# Fitting a Minibinder to a Microcystis PEP-CTERM Protein

How can a small protein grip a surface built largely from flexible loops and exposed strands? This site, on a PEP-CTERM protein-sorting domain-containing protein from Microcystis, mixed prolines and other nonpolar residues with polar side chains and backbone groups. Any polar group buried there would have to trade water for a new partner.

Target sequence: MKNWTLALALGAAATTTMIGFGVNPASAGTLTWNFSFDIDTNLLPPSNPDYTPSPTPVTGTFITEDTLSTSLVVPGFTGYKVLSITGTQGTEPITALVDQGTGSTTLLTSGLTNDNLFNPANIVPVGGVGAFSAGGLAYIEDGEEYRLLYDQGTYMGCLTPCVPVQNLRLVPEPSSTAGLLAIGSFGALGAASTLKRKLKSSKTSENETTKVG

Starting binder, 73 residues: MSSERENLRLYVNYELPDGRETFGIVDLEAAPDDIDEILDAVRESARERDARPYQAITHFPDVNEALYQRLQQ

A model of the two together, with the target as the first chain:
Amino acid sequence: MKNWTLALALGAAATTTMIGFGVNPASAGTLTWNFSFDIDTNLLPPSNPDYTPSPTPVTGTFITEDTLSTSLVVPGFTGYKVLSITGTQGTEPITALVDQGTGSTTLLTSGLTNDNLFNPANIVPVGGVGAFSAGGLAYIEDGEEYRLLYDQGTYMGCLTPCVPVQNLRLVPEPSSTAGLLAIGSFGALGAASTLKRKLKSSKTSENETTKVG
Amino acid sequence: MSSERENLRLYVNYELPDGRETFGIVDLEAAPDDIDEILDAVRESARERDARPYQAITHFPDVNEALYQRLQQ
């Protein structure tokens, strides 16, 4: 198992310029999207366990394919397939994507499963089409499945029940370094991102006080 | 609800006969002052879907609590 790191570095050095395109297009194909939105959980009745006194903010990052896919759930919907999601929902971390087509159809949506497609061109809806389908994106937050969807002219955030979502938007990367730079250099993500981090000691020497903040 | 000359939009949560959940949108052309008129519209929308309404949400929090309490009765 050793040397996968070496193999990665060797592959990156040996093939970066050569196979970045013609010979290895499948490994080049990801984009990074920083997102934010608010879930109107403050409009829930207090007896609902998801009630909060203020909207629940959600911020995070999608990693997607760089080519459009057609939904198998909502005919005619196209978007970039989400490959991973990270972030924070309220005070809880978003820890995983729910695999495409495996999301709950009982408690979260009107019988539709998740297609995990994201169309950034439709964040402001165009012709009744939003950035997500009515099947939407499903993810795990602290062990619970959540769904973000667009249906009937509105964005909705769903656990039990669905409530409106406000302020869906992208926050562009300041330099595209977090995702697009890695794509441009290697067509592979890991090494460039790690290298850029420049490792501020996360150990005892630098308590959390040095996190810029 | 104060001075509503605009449409009132409601997001209604339903339970279907098979136990699945869905939502719908009910738009009223002039925001009613009477919560009973809102409830009538919510219940009508539920009948059209063969569903049970259990929650209705507007952008007016005080109305949402009252609507919820009425829908539980």
């Amino acid at each position: 198992m050793k040397n996968w790191t070496l193999a990665l570095a060797l592959g990156a050095a040996a093939t970066t310029t050569m196979i970045g395109f013609g010979v290895n297009p499948a490994s080049a194909g990801t984009l990074t999207w920083n997102f934010s939105f608010d879930i109107d959980t403050n409009l829930l009745p207090p007896s609902n366990p998801d009630y909060t006194p203020s909207p629940t903010p959600v911020t995070g990052t999608f990693i997607t394919e760089d080519t459009l896919s057609t939904s198998l759930v909502v005919p005619g919907f196209t978007g970039y397939k989400v490959l991973s999601i990270t972030g924070t929902q309220g005070t809880e971390p978003i820890t995983a994507l729910v695999d495409q087509g495996t999301g709950s159809t009982t408690l979260l949506t009107s019988g539709l499963t998740n297609d995990n497609l994201f169309n950034p061109a439709n964040i402001v809806p165009v012709g009744g089409v939003g950035a997500f389908s009515a099947g939407g994106l499903a993810y795990i937050e602290d062990g619970e499945e959540y769904r973000l969807l667009y249906d009937q002219g509105t964005y909705m955030g769903c656990l039990t029940p669905c409530v409106p979502v406000q302020n869906l938007r992208l926050v562009p990367e300041p330099s595209s370094t977090a995702g697009l730079l890695a794509i441009g250099s290697f067509g592979a993500l890991g090494a460039a991102s790690t290298l850029k981090r420049k490792l501020k000691s996360s150990k005892t020497s630098e308590n959390e006080t040095t996190k810029v903040g | 609800m104060s001075s509503e000359r605009e449409n009132l939009r409601l997001y209604v949560n339903y339970e279907l006969p098979d136990g699945r959940e869905t939502f719908g949108i009910v738009d009223l052309e002039a925001a009613p002052d009477d919560i009973d008129e809102i409830l009538d519209a919510v219940r009508e929308s539920a009948r059209e879907r063969d569903a049970r309404p259990y929650q209705a949400i507007t952008h007016f929090p005080d109305v949402n609590e009252a609507l919820y309490q009425r829908l539980q009765q």

All structures here were computed, so every binding effect is a prediction and not a measurement.

## 1. Arg20Pro

Binder Arg20, in strand 2, rested against target Thr106. The variant was predicted to associate about as readily as the starting design, which remained the current lead. The pose shifted, and proline only grazed target Thr105, Thr106 and Gly111, suggesting that arginine's contact mattered little.

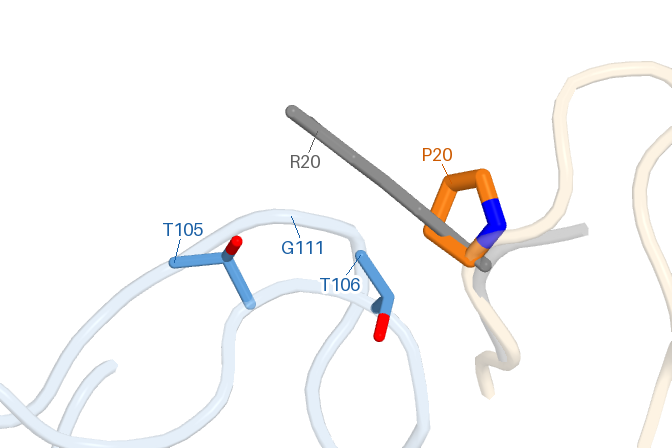
Arg20Pro near target Thr105, Thr106 and Gly111, with the old binder overlaid on the new pose (old side chain gray, new orange, target blue). Dashes in these pictures mark polar contacts in a single prediction; some don't hold up in repeat predictions, and the text doesn't count them.

## 2. Thr58Ser

Binder Thr58, in a loop, brushed target Leu43. The short version: likely better binding, making this the current lead. Serine also only brushed Leu43, so local contacts did not explain the gain, although binder Gln55 acquired a hydrogen bond to target Asn48.

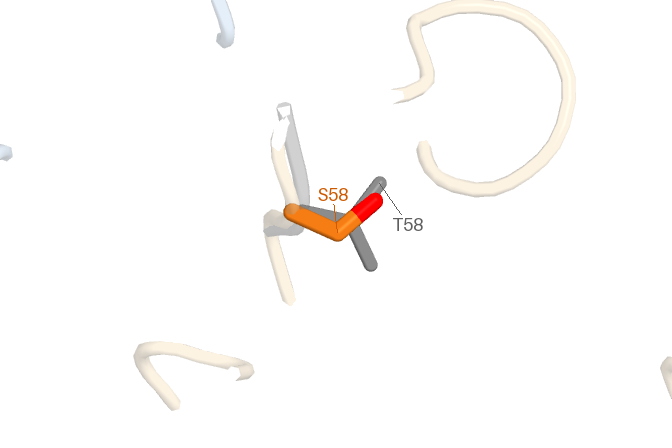
Thr58Ser, with the old binder overlaid on the new pose and no target residue near enough to draw.

## 3. Glu21Val + Asp50Gly

Binder Glu21, in strand 2, shared a backbone hydrogen bond with target Ser110; loop residue Asp50 had no steady target contact. Predicted affinity turned out far lower, and both changes were dropped. Val21 paired with target Thr106 instead and lay against Leu107. Gly50 remained out of contact but may have loosened the binder's fold.

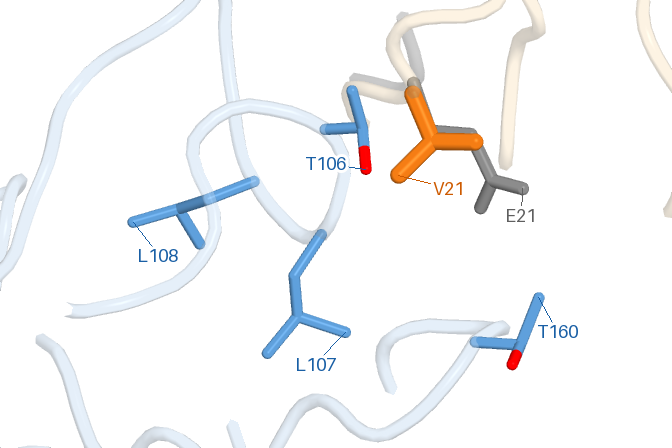
Glu21Val near target Thr106, Leu107, Leu108 and Thr160.

## 4. Glu21Val + Ile57Leu

The same Glu21 change was combined with one at binder Ile57, in strand 3, which touched target Leu43, Val163 and Pro164. This variant was predicted to associate about as readily as the current lead and was not kept. Val21 made the same contacts as before, while Leu57 met target Leu43, Leu44 and Val163. The comparison cast suspicion on Gly50 in variant 3, though Leu57 might have offset a cost from valine.

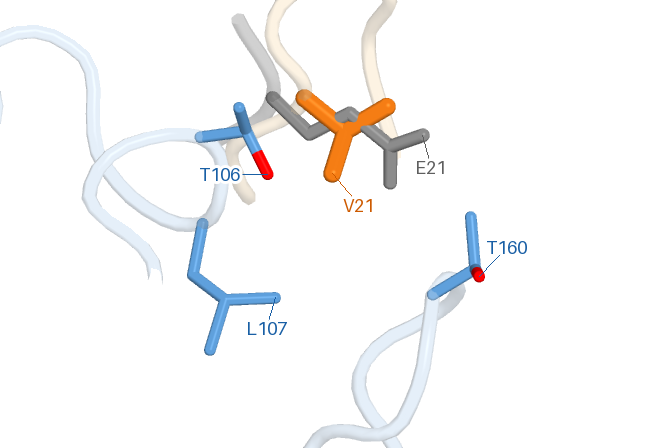
Glu21Val beside target Thr106, Leu107 and Thr160.

## 5. Thr22Leu + Gln55Tyr

Binder Thr22, in strand 2, hydrogen-bonded to target Ser110. Gln55, in strand 3, touched target Pro45 and bonded to Asn48. In short, binding was likely worse, and the pair was discarded. Leu22 lay against target Thr109 and Ser110 without the hydrogen bond, while Tyr55 retained glutamine's partners and added Pro161. The lost bond or tyrosine's bulk could have been responsible.

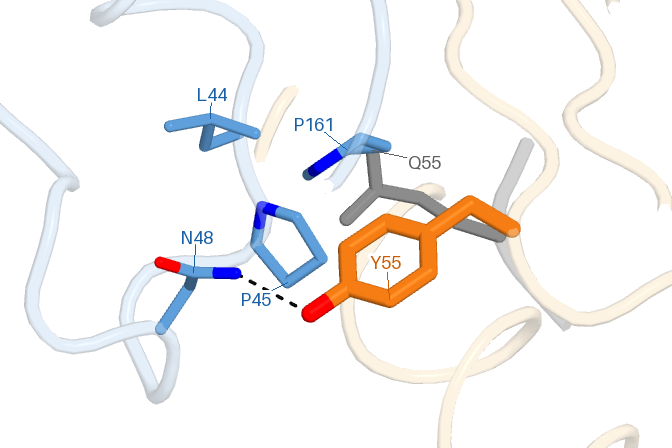
Gln55Tyr among target Leu44, Pro45, Asn48 and Pro161.

## 6. Gln55Leu + Ile57Leu

Binder Gln55 contacted target Pro45 and Asn48, and Ile57 contacted Leu43, Val163 and Pro164. Computed affinity came out higher, and this became the current lead. Leu55 gave up the Asn48 bond and sat against target Pro45 and Pro161; Leu57 settled on Leu43 and Leu44. Covering these nonpolar residues with hydrocarbon plausibly helped, but neither change was tested alone.

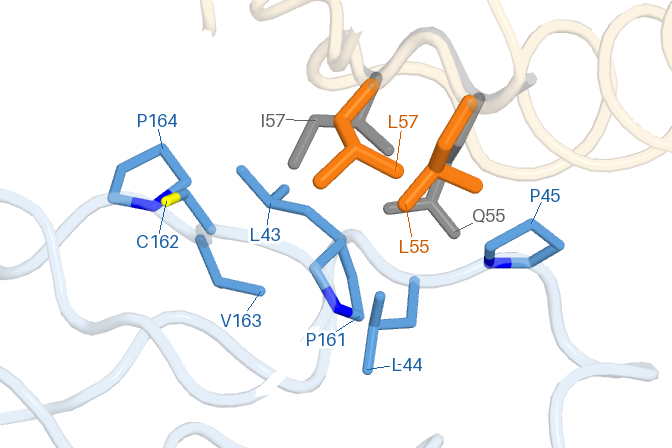
Gln55Leu + Ile57Leu with target Leu43, Leu44, Pro45, Pro161 and Val163.

## 7. Glu21Trp

Binder Glu21 now paired through its backbone with target Thr106. The variant was predicted to associate less readily than the current lead and was set aside. Trp21 kept that pairing, added one with target Leu108, and touched Leu107 and Thr160. These gains did not explain the decline, though binder Gln69 lost its bond to target Ser47.

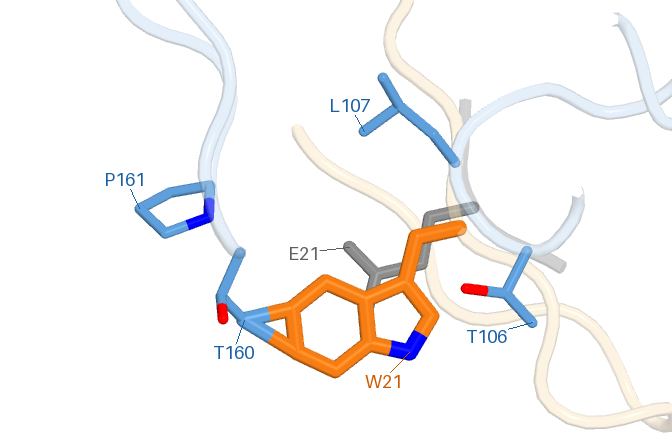
Glu21Trp near target Thr106, Leu107, Thr160 and Pro161.

## 8. Tyr11Arg + Asn64Ser

Binder Tyr11, in strand 1, covered target Thr154, Met156 and Pro164. Asn64, in helix 2, bonded to the backbone of target Leu43. The verdict was likely much worse binding, and neither change survived. The complex could not be modeled reliably. Placing a charge on a largely nonpolar patch was a plausible cause, although Ser64 could not be excluded.

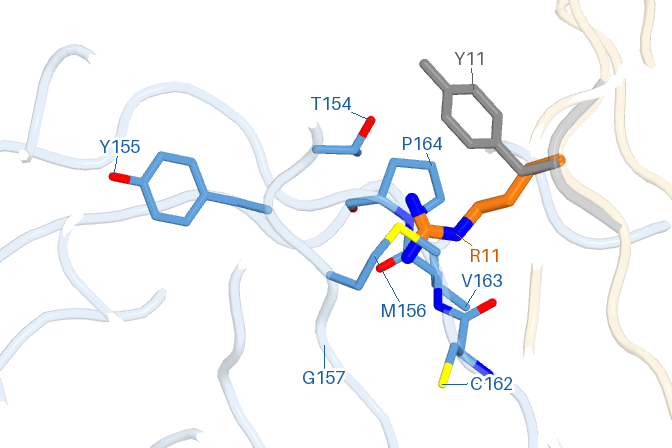
Tyr11Arg overlaid on the earlier design's pose, near target Thr154, Met156 and Pro164.

## 9. Phe23Leu

Binder Phe23, in strand 2, spanned target Leu149, Asp151, Gln152, Met156 and Cys162, and its backbone bonded to Gln152. Predicted affinity fell, so phenylalanine stayed. Leucine reached only Met156 and Cys162 and lost the hydrogen bond, apparently being too small to cover the patch.

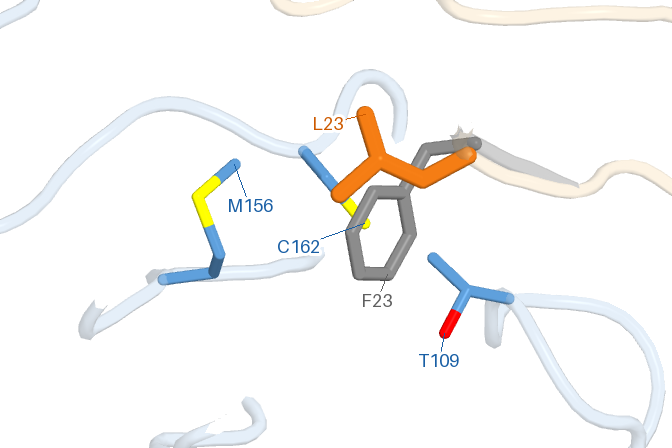
Phe23Leu near target Thr109, Met156 and Cys162, with the old binder overlaid on the new pose.

## 10. Phe23Met

Flexible methionine next replaced the binder ring that lay across the patch from target Leu149 to Cys162. This variant was expected to associate less readily than the current lead and was dropped. Met23 made backbone bonds to target Thr109 and Gln152 but packed against only Met156 and Cys162. Hydrogen bonding seemed unable to replace the ring's coverage.

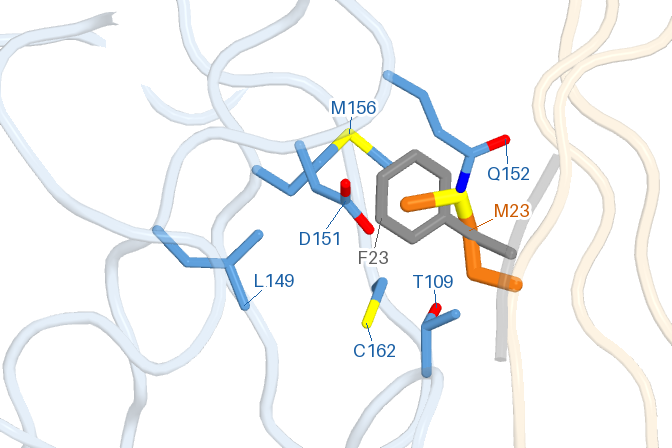
Phe23Met among target Thr109, Leu149, Gln152, Met156 and Cys162.

## 11. Tyr11Leu + Pro61Asn

Binder Tyr11 rested on target Thr154, Met156 and Pro164, while Pro61, in helix 2, skimmed Pro46. The short version: likely far worse binding, with neither change retained. Leu11 touched target Met156, Cys162, Val163 and Pro164, and Asn61 bonded to the Asn42 backbone. Elsewhere, binder Phe23 lost its Gln152 bond and Leu57 left Leu43. Either change might have disturbed the fit.

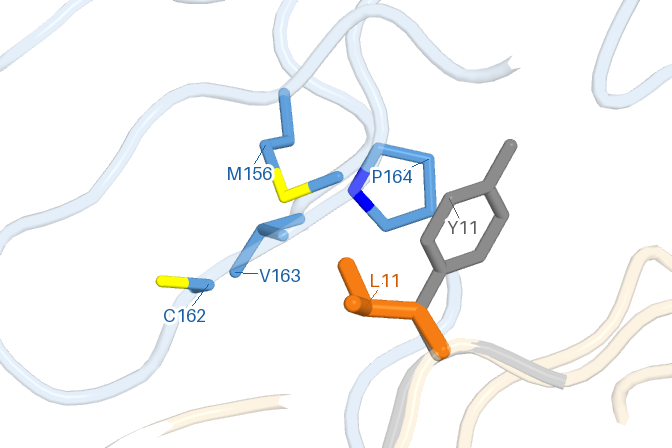
Tyr11Leu near target Met156, Cys162, Val163 and Pro164, with the old binder overlaid on the new pose.

## 12. Phe23Ile

Branched isoleucine replaced binder Phe23, whose ring touched target Leu149, Asp151, Gln152, Met156 and Cys162. Modeled affinity turned out lower, leaving the current lead in place. Ile23 preserved the backbone bond to Gln152, yet its side chain met only Met156 and Cys162, again implicating lost coverage.

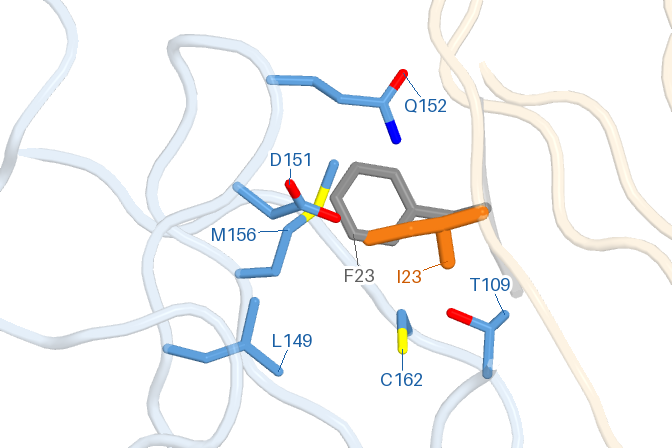
Phe23Ile among target Leu149, Asp151, Gln152, Met156 and Cys162.

## 13. Phe23Trp

Tryptophan took the place of binder Phe23 on that same target patch. The variant was predicted to associate about as readily as the current lead, which was retained. Trp23 missed target Leu149 but kept the other packing partners and the Gln152 bond. A broad aromatic face therefore appeared to matter more than hydrophobicity alone.

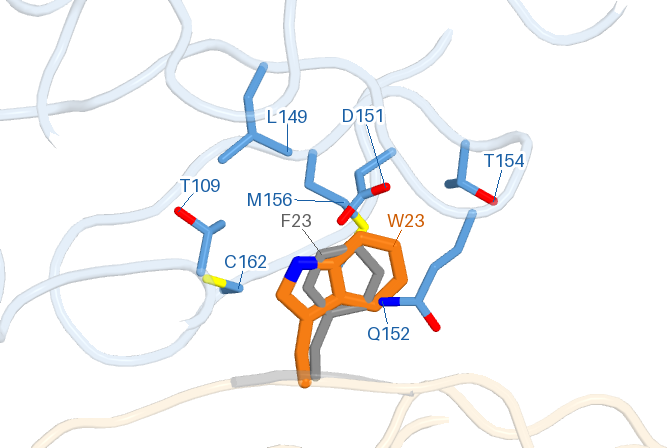
Phe23Trp among target Leu149, Asp151, Gln152, Met156 and Cys162.

## 14. Leu57Glu + Glu65Ser

Binder Leu57 nestled against target Leu43 and Leu44. Glu65, in helix 2, touched target Pro46 and hydrogen-bonded to Ser47. In brief, binding was likely much worse, and the pair was discarded. No dependable pose emerged. Burying a carboxylate among leucines could have been costly, as could shortening the side chain that reached Ser47.

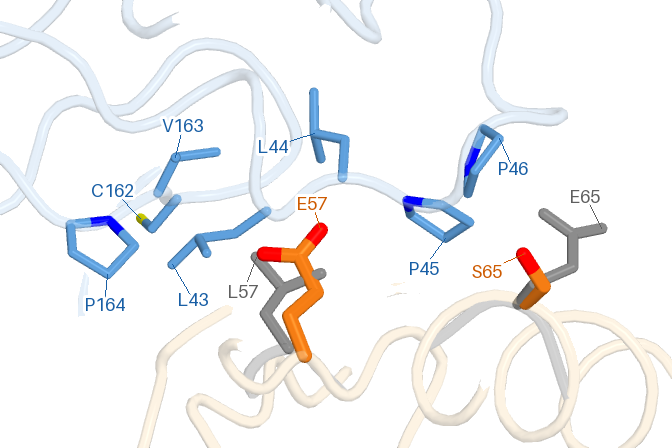
Leu57Glu + Glu65Ser overlaid on the earlier design's pose, near target Leu43, Leu44, Pro45 and Pro46.

## 15. Asn64Ala

Binder Asn64 hydrogen-bonded to the backbone of target Leu43. Predicted affinity rose, and this became the current lead. Ala64 rested on target Pro45, while binder Ser58 formed a backbone bond with Leu43. The small, helix-favoring residue probably let the target approach more closely, with Leu43 exchanging one hydrogen-bond partner for another.

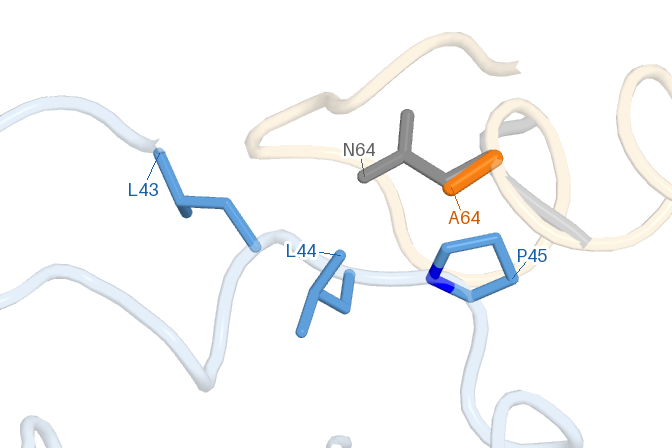
Asn64Ala beside target Leu43, Leu44 and Pro45.

## What the target wanted

The best design combined Gln55Leu + Ile57Leu + Thr58Ser + Asn64Ala. It had a confidently modeled interface and was predicted to bind far better than the starting design.

Final binder: MSSERENLRLYVNYELPDGRETFGIVDLEAAPDDIDEILDAVRESARERDARPYLALSHFPDVAEALYQRLQQ

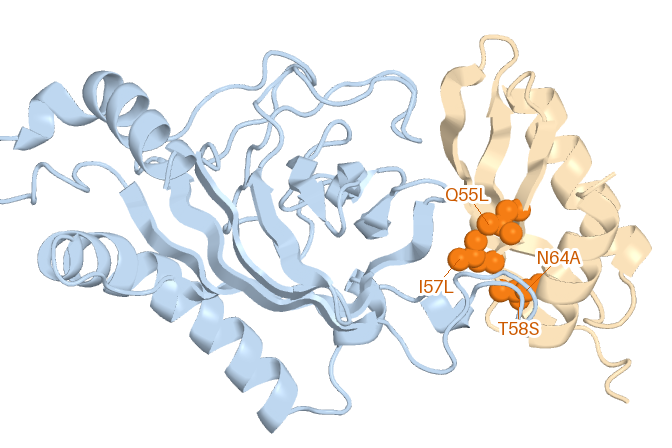
The final complex, with the target pale blue, the binder pale orange and the changed side chains as orange spheres.

The predictions favored an aromatic ring at binder position 23, covering the target patch around Gln152, Met156 and Cys162. They also favored leucines at binder 55 and 57 and small residues at 58 and 64, fitted around target Leu43, Leu44, Pro45 and Pro161. Binder Tyr11 on target Pro164, Asn13 bonded to Cys162, and Glu65 and Tyr68 along the loop from Pro45 to Asn48 rounded out the main contacts.

The predictions argued against aliphatic residues at binder 23 and tryptophan at 21. Charges at 11 or 57, leucine at 11 and glycine at 50 also looked risky, though each was seen only alongside another change.